# Nanobody substitutions at the surface of a Nudix hydrolase domain

The target is a Nudix hydrolase domain-containing protein from the Parcubacteria group.

Target sequence: MKKFSPEEYYKSLPKKRMGSGVLFFNGKGEILVVKPNYKEGWILPGGTVDENESPLTAAVREVKEEIGLDISKLTLACVDYTPLVGGIKTEALQFVFTGGVLDDKHISQIKLQAEELDTFKFVFPSEALSILTHGLRARLPDCLKAIEKGTVIYRES

Starting nanobody sequence: QVQLQESGGGLVQAGGSLRLSCAASGRTFSIGAMGWFRQAPGKEREFVAAIGWLLGFTKYVDSVKGRFTISRDNSKNTVYLEMNSLKPEDTAVYYCGAFDLLGGLSERPEDVDYWGQGTQVTVSS

Predicted complex (target, then binder):
């Protein structure tokens, strides 16, 4: 029997990237979307989960970094497994949380991270399905179901 | 912050119908679902029906399926409970409840974020 040190063993295990995104709504039921300056399409506030960071911690951190809000009360809506695409885009687990409805005070306090984001807007879910990037478009209906039903949906893309 | 006002209760003979209304006012923008619970004398408050804000999904306790219909009017921030084929067992105080969007819809009274004052429904045999 070959023995690895505990460190060698855990370093040898397959790994998957994780991403975190957050759905916020305004009082009309519109979804907050942001426009990155580095790719086409609109996205949710969020980003890659860092080493030794939970998806929830990443969601809170990215909201603060990208839109300037301190929102720690987030509820998980969806976990989505995304496979390897085109031999290059590695497989990942995508976590979508909701922070619920932003009131007018929070909306007035939004301050975008200018290095990565051009602008933001609120759009109805139907409009979001036409402007969000492909992965987000595909999972948004399940995220909305999960939020409304007070549950979590696991899915695979 | 949210006020809920029920109306439409009353006395009806078995087999009859009633329509309850619940209007929400105040800071209603965070409401993600609204519904109805009921409490008969000496019993715990129990779930009856609820409807979601975003997609309009409905949920009913088994004992009222096919007899009760929940609906909502988004322009009035109002939900309705159409009660048909009423039975004496339906006699209770009916409470409107509202759920914050963050928490989602639930059958549990302890998960309700805002309560109305209740309206009496009495079904005579």
């Amino acid at each position: 029997m070959k023995k690895f040190s505990p460190e060698e063993y855990y370093k040898s295990l397959p790994k998957k990237r994780m991403g975190s995104g957050v759905l916020f709504f305004n009082g009309k039921g519109e979804i907050l979307v942001v426009k990155p300056n580095y790719k086409e399409g609109w996205i949710l506030p969020g980003g890659t989960v860092d080493e030794n960071e939970s998806p929830l911690t990443a969601a809170v951190r990215e909201v603060k970094e990208e839109i300037g809000l301190d929102i720690s009360k987030l509820t998980l809506a969806c976990v989505d497994y995304t496979p390897l695409v085109g031999g290059i885009k590695t497989e990942a687990l995508q976590f979508v949380f909701t922070g619920g409805v932003l009131d007018d005070k929070h909306i007035s306090q939004i301050k975008l991270q200018a290095e990565e984001l051009d602008t933001f807007k609120f759009v109805f879910p139907s409009e979001a399905l036409s402007i969000l990037t492909h992965g987000l478009r595909a999972r948004l209906p399940d995220c909305l179901k999960a939020i409304e039903k007070g549950t979590v949906i696991y899915r695979e893309s | 912050q949210v006020q809920l006002q029920e109306s439409g209760g009353g006395l009806v003979q078995a087999g009859g119908s009633l329509r309850l209304s619940c209007a929400a006012s105040g800071r209603t923008f965070s409401i993600g679902a609204m519904g109805w619970f009921r409490q008969a004398p000496g019993k715990e408050r129990e779930f009856v029906a609820a409807i979601g804000w975003l997609l309009g999904f409905t949920k009913y306790v088994d004992s009222v399926k096919g007899r009760f219909t929940i609906s909502r009017d988004n322009s009035k921030n109002t939900v309705y409970l159409e009660m048909n084929s009423l039975k004496p067992e339906d006699t209770a105080v009916y409470y409107c409840g509202a759920f914050d969007l963050l928490g989602g819809l639930s059958e549990r009274p302890e998960d309700v974020d805002y309560w109305g004052q209740g309206t009496q429904v009495t079904v005579s045999s």

No experiment stands behind the structures or binding outcomes here; all are predictions.

## The three binding loops

The first trial makes G104H in the starting nanobody, our initial reference. Gly104, in CDR3, grazes target Ile147, Glu148 and Gly150. In our computational screen, the substitution is predicted to weaken binding greatly. The variant cannot be placed reliably on the target, so there are no new contacts to explain the loss.

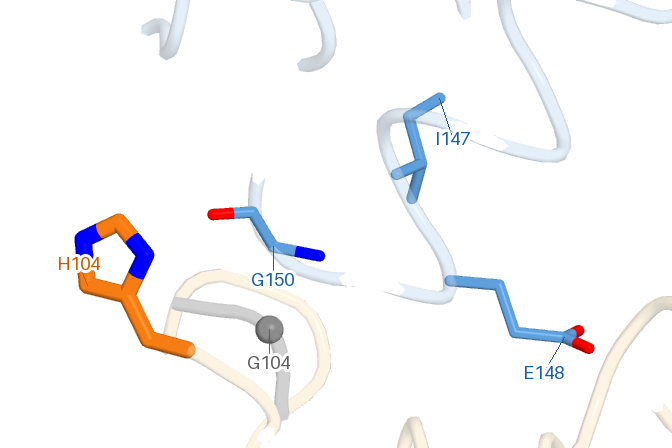
G104H beside target Ile147, Glu148 and Gly150, with the old residue gray, the new one orange and the target's residues blue. Here and below, any dashes link polar atoms that lie close in one sampled model; the text goes by what most predictions agree on, which may be fewer bonds.

Next, R27Y accompanies G56K. Arg27 in CDR1 brushes target Asp103, while Gly56 in CDR2 hydrogen-bonds through its backbone to target Glu148. Against the reference, this variant loses heavily on predicted affinity. Its placement is uncertain. Lysine may distort a turn that needs glycine's flexibility, but the substitutions cannot be judged separately.

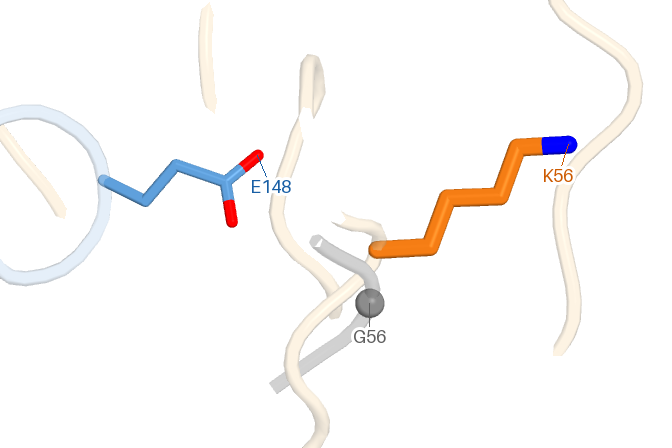
G56K beside target Glu148.

F29L alters a CDR1 ring that rests against target Val101 and Asp103. Per the model, it probably lowers affinity sharply. No dependable complex emerges; perhaps leucine, though hydrophobic, cannot replace the ring's broad, flat surface.

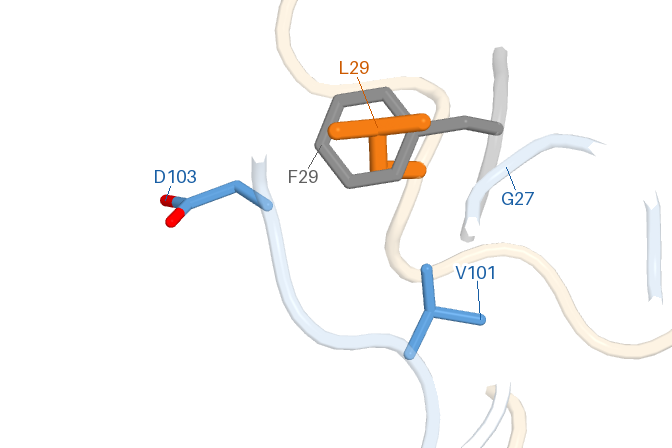
F29L with target Gly27, Val101 and Asp103.

L54I and L55T change CDR2 neighbors whose backbones both bond to target Glu148. Leu54 also lies against target Phe25, and Leu55 against target Leu144, Lys145 and Glu148. The pair is predicted to weaken binding greatly, leaving no clear binding mode. Both replacements branch close to the backbone, which might strain this turn.

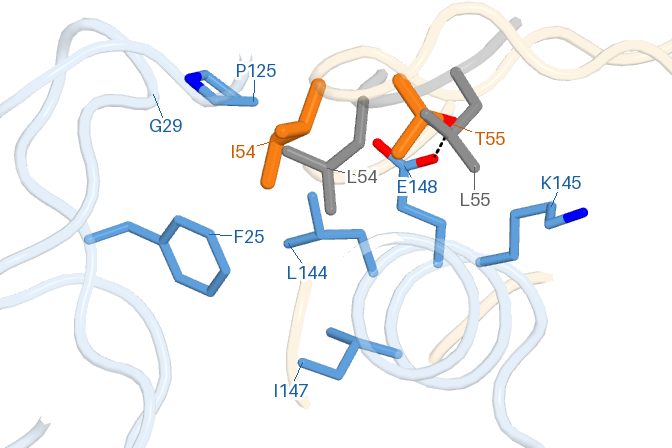
L54I and L55T with target residues including Phe25, Leu144, Lys145 and Glu148.

G32D replaces a CDR1 glycine in faint contact with target Glu148. The variant falls far behind the reference on computed affinity. Its position is unresolved, but repulsion between the new carboxylate and that glutamate is plausible.

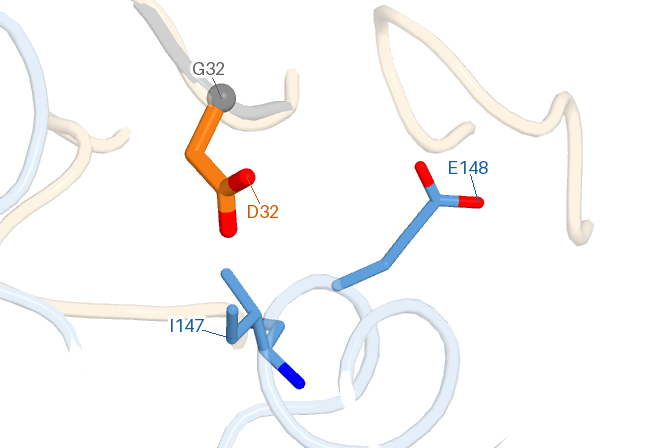
G32D laid onto the reference pose, near target Ile147 and Glu148.

L105K changes a CDR3 leucine that shares a backbone-to-backbone hydrogen bond with target Glu148. By the model's estimate, affinity probably drops steeply, and no reliable arrangement is found. Lysine has the same backbone groups, so the leucine side chain may help hold the loop in shape.

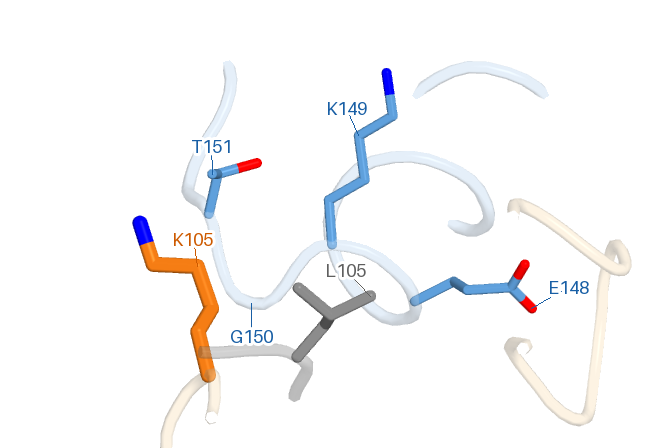
L105K with target Glu148, Lys149, Gly150 and Thr151.

F29Y and F57L come together. Binder Phe29 meets target Val101 and Asp103; Phe57 in CDR2 lies along target Lys145, Glu148 and Lys149, its backbone bonding to the glutamate. The screen predicts weaker binding, with an uncertain geometry. The added hydroxyl, the lost ring or both could be responsible.

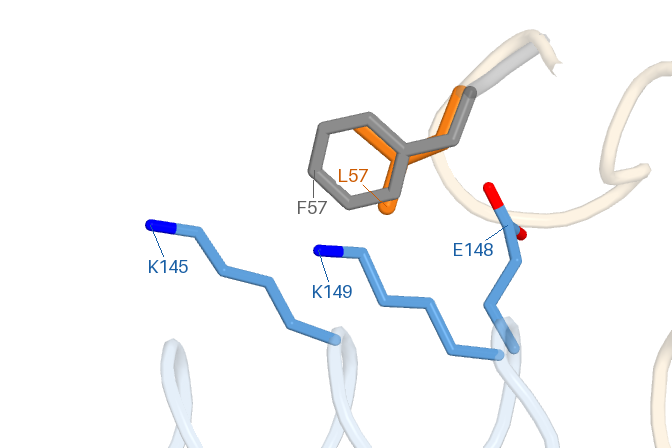
F57L with target Lys145, Glu148 and Lys149.

G104L returns to the CDR3 glycine skirting target Ile147, Glu148 and Gly150. Against the reference, it loses badly on modelled affinity. With no trustworthy placement, the cause is unclear. The starting design remains the reference.

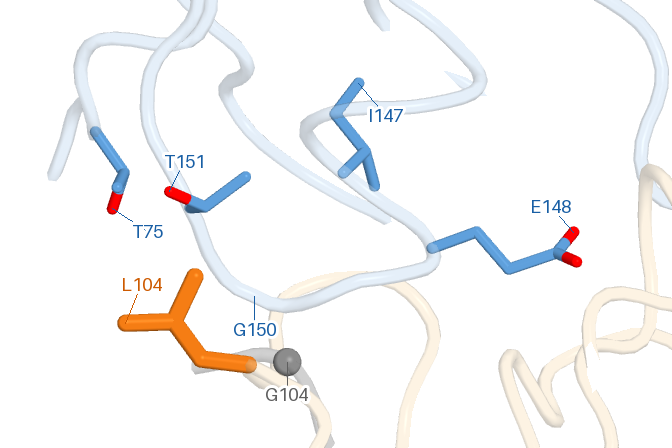
G104L with target residues including Ile147, Glu148 and Gly150.

## CDR1 and the CDR2 turn

S30G is paired with W53L. Ser30 in CDR1 lightly touches target Val101, and the backbone of Trp53 in CDR2 bonds to target Glu148. Per the model, the pair probably boosts affinity, and it becomes the reference.

Binder Gly30 now makes a backbone-to-backbone hydrogen bond with target Gly27, while binder Leu53 only skims the glutamate. Binder Ile31 takes over from Leu54 against target Phe25, and binder Phe29 gives up its packing with target Val101 and Asp103. Glycine may let CDR1 bend toward the target loop, although neither substitution is tested alone.

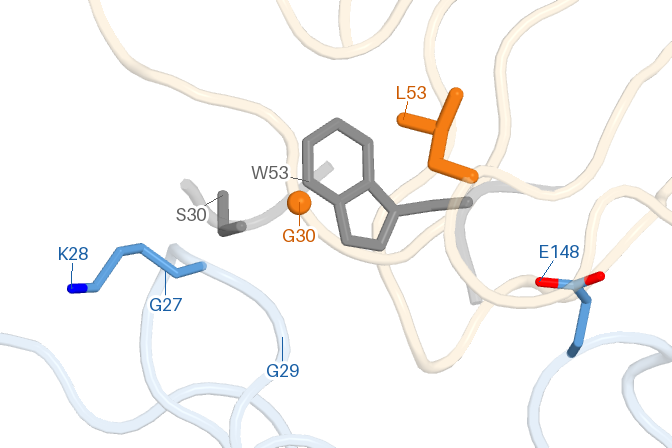
S30G and W53L with target Gly27, Lys28, Gly29 and Glu148, the old binder laid onto the new pose.

On this background, L55T joins E110R. Binder Leu55 contacts target Leu144, Lys145 and Glu148, whereas Glu110 in CDR3 has no persistent target partner. In the screen, the combination is predicted to weaken binding.

Thr55 keeps the leucine's contacts and adds a hydrogen bond to target Glu148; Arg110 stays unengaged. Binder Ile31, Leu53 and Leu54 gain contacts with target Val101, Glu148 and Phe25, respectively. However, binder Gly56 and Phe57 lose their backbone bonds to the glutamate, and Phe57 leaves target Lys145. Those losses seem to outweigh the gains.

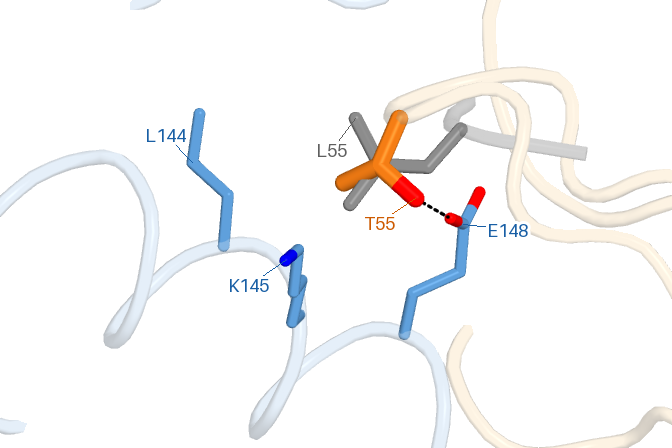
L55T with target Leu144, Lys145 and Glu148.

G32P and G56D replace two binder glycines, the first glancing off target Glu148 and the second bonding to it through the backbone. The variant trails the reference widely on predicted affinity and has no settled position. Proline could constrain CDR1, or aspartate could repel the glutamate.

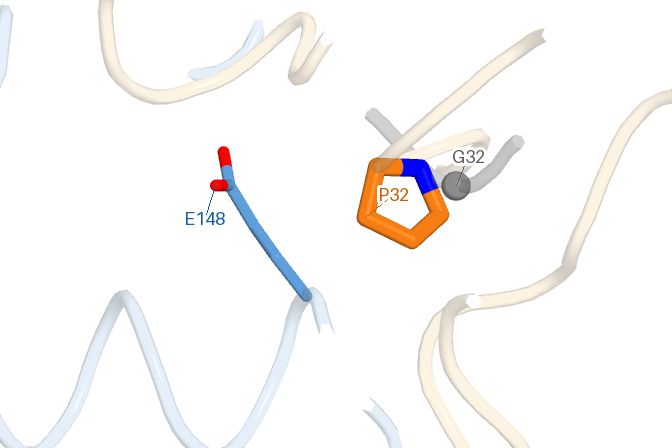
G32P beside target Glu148.

G52A comes with L55T. Gly52 in CDR2 just reaches target Glu148, while binder Leu55 bonds to that residue and leans on target Leu144 and Lys145. The model suggests much lower affinity and offers no reliable complex. Since Thr55 could be placed when paired with E110R, crowding by alanine is a reasonable but unproven suspicion.

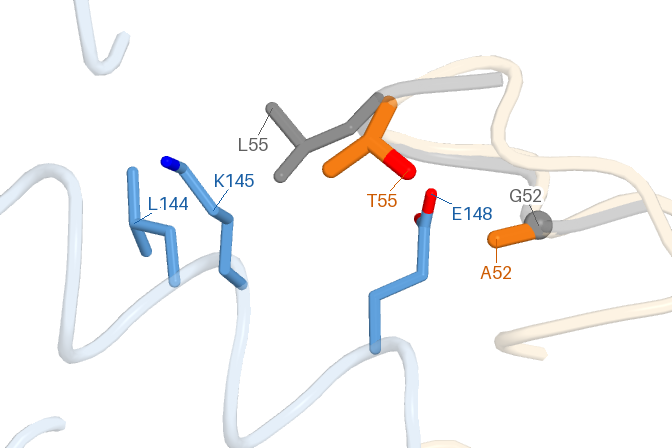
G52A and L55T laid onto the reference pose, near target Leu144, Lys145 and Glu148.

## CDR1 at the target's Gly27 loop

I31R replaces the CDR1 isoleucine resting on target Phe25. It is predicted to weaken binding greatly. Arg31 hydrogen-bonds to the backbone of target Gly27, and binder Leu54 and Leu101 settle against target Phe25 and Val101, respectively. These gains apparently cannot repay the loss of isoleucine's hydrophobic fit against the ring.

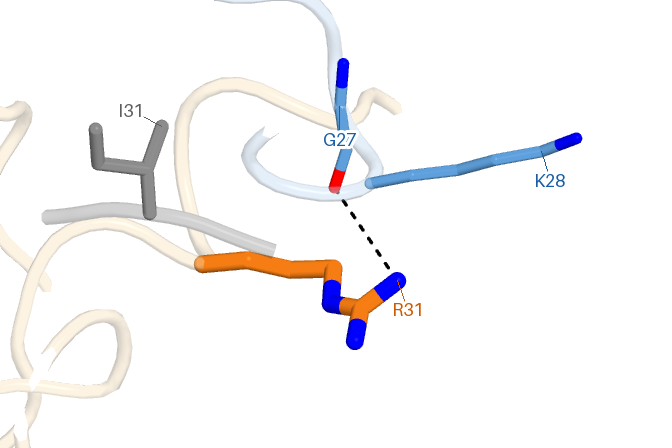
I31R with target Gly27 and Lys28, the old binder laid onto the new pose.

G30D changes the binder glycine whose backbone bonds to target Gly27. Against the reference, the variant loses heavily on computed affinity. Its placement is doubtful; aspartate's bulk or charge may prevent the two backbones from approaching closely.

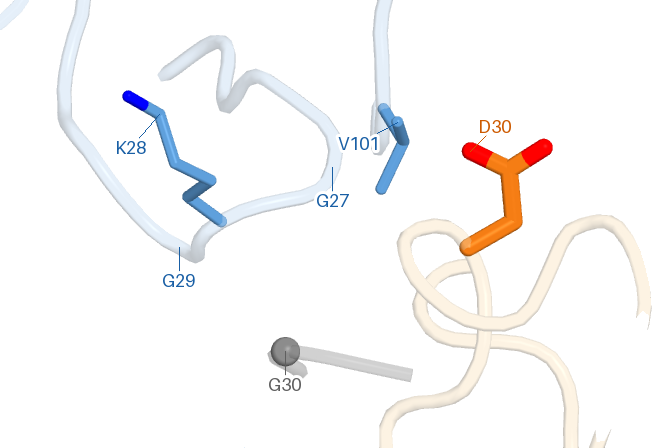
G30D laid onto the reference pose, near target Gly27, Lys28, Gly29 and Val101.

## The end of the target helix

G52K and L105Y alter two binder residues near target Glu148: Gly52 brushes it, and Leu105 bonds to its backbone. Per the model, the pair probably lowers affinity severely. No clear geometry results. An opposite charge near the glutamate may have no room to fit, though the tyrosine could also be at fault.

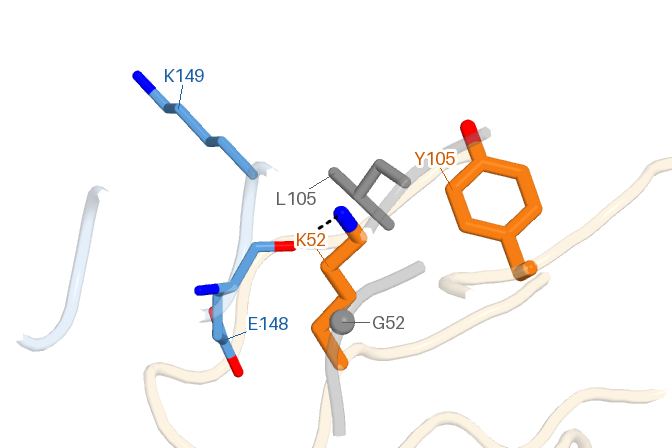
G52K and L105Y with target Glu148 and Lys149.

G104H is now made in the reference carrying S30G and W53L, where Gly104 lightly touches target Ile147, Glu148, Lys149 and Gly150. In our screen, it is predicted to strengthen binding, and it is kept. His104 lies against target Glu148, Lys149 and Gly150, turning glancing contact into packing. The same substitution fares very poorly in the starting design, so the rearranged interface may be what accommodates the ring.

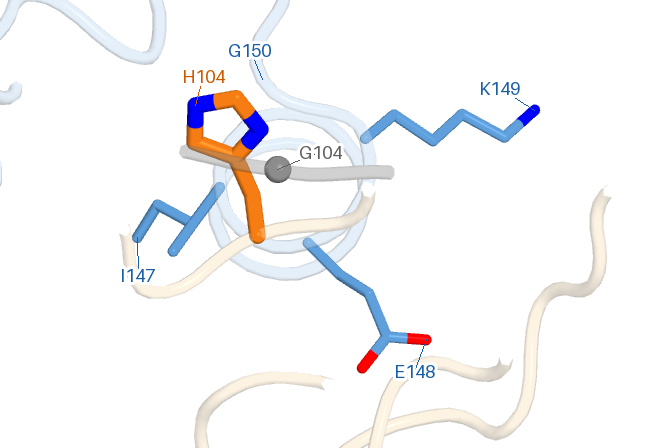
G104H with target Ile147, Glu148, Lys149 and Gly150.

## The whole interface

The best design carries S30G, W53L and G104H. It is predicted to bind far better than the start, and its interface is modelled with confidence.

Final sequence: QVQLQESGGGLVQAGGSLRLSCAASGRTFGIGAMGWFRQAPGKEREFVAAIGLLLGFTKYVDSVKGRFTISRDNSKNTVYLEMNSLKPEDTAVYYCGAFDLLGHLSERPEDVDYWGQGTQVTVSS

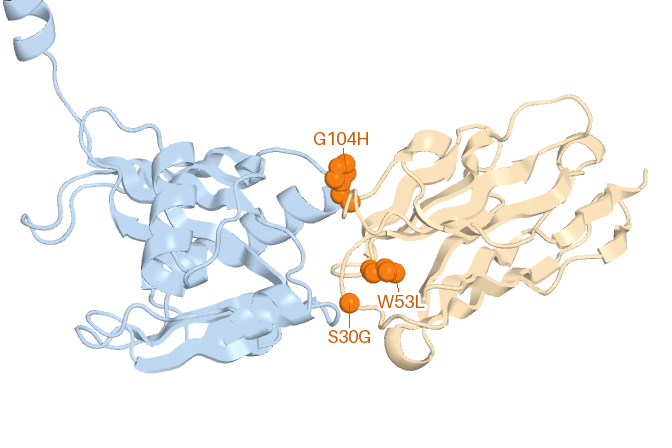
The final complex, with the target pale blue, the binder pale orange and side chains that differ from the start as orange spheres.

The predictions favor a binder that holds target Glu148 through backbone hydrogen bonds, supplied by Leu54, Leu55, Gly56, Phe57 and Leu105. Around that anchor, they favor leucines at binder positions 54 and 55 against target Leu144, and an aromatic ring at 57 along target Lys145 and Lys149. Histidine at binder position 104 suits the helix end once Gly30 and Leu53 are present. In CDR1, they favor glycine at 30 and hydrophobic Ile31 against target Phe25 and Gly29, with binder Thr28 meeting target Lys28.

They argue against aspartate at binder positions 30 or 32, arginine at 31 and lysine at 105. Binder Gly52 and Gly56 also seem best preserved, although that evidence comes only from paired substitutions. An extra side-chain hydrogen bond appears a poor trade if it costs hydrophobic packing or the backbone's hold on target Glu148.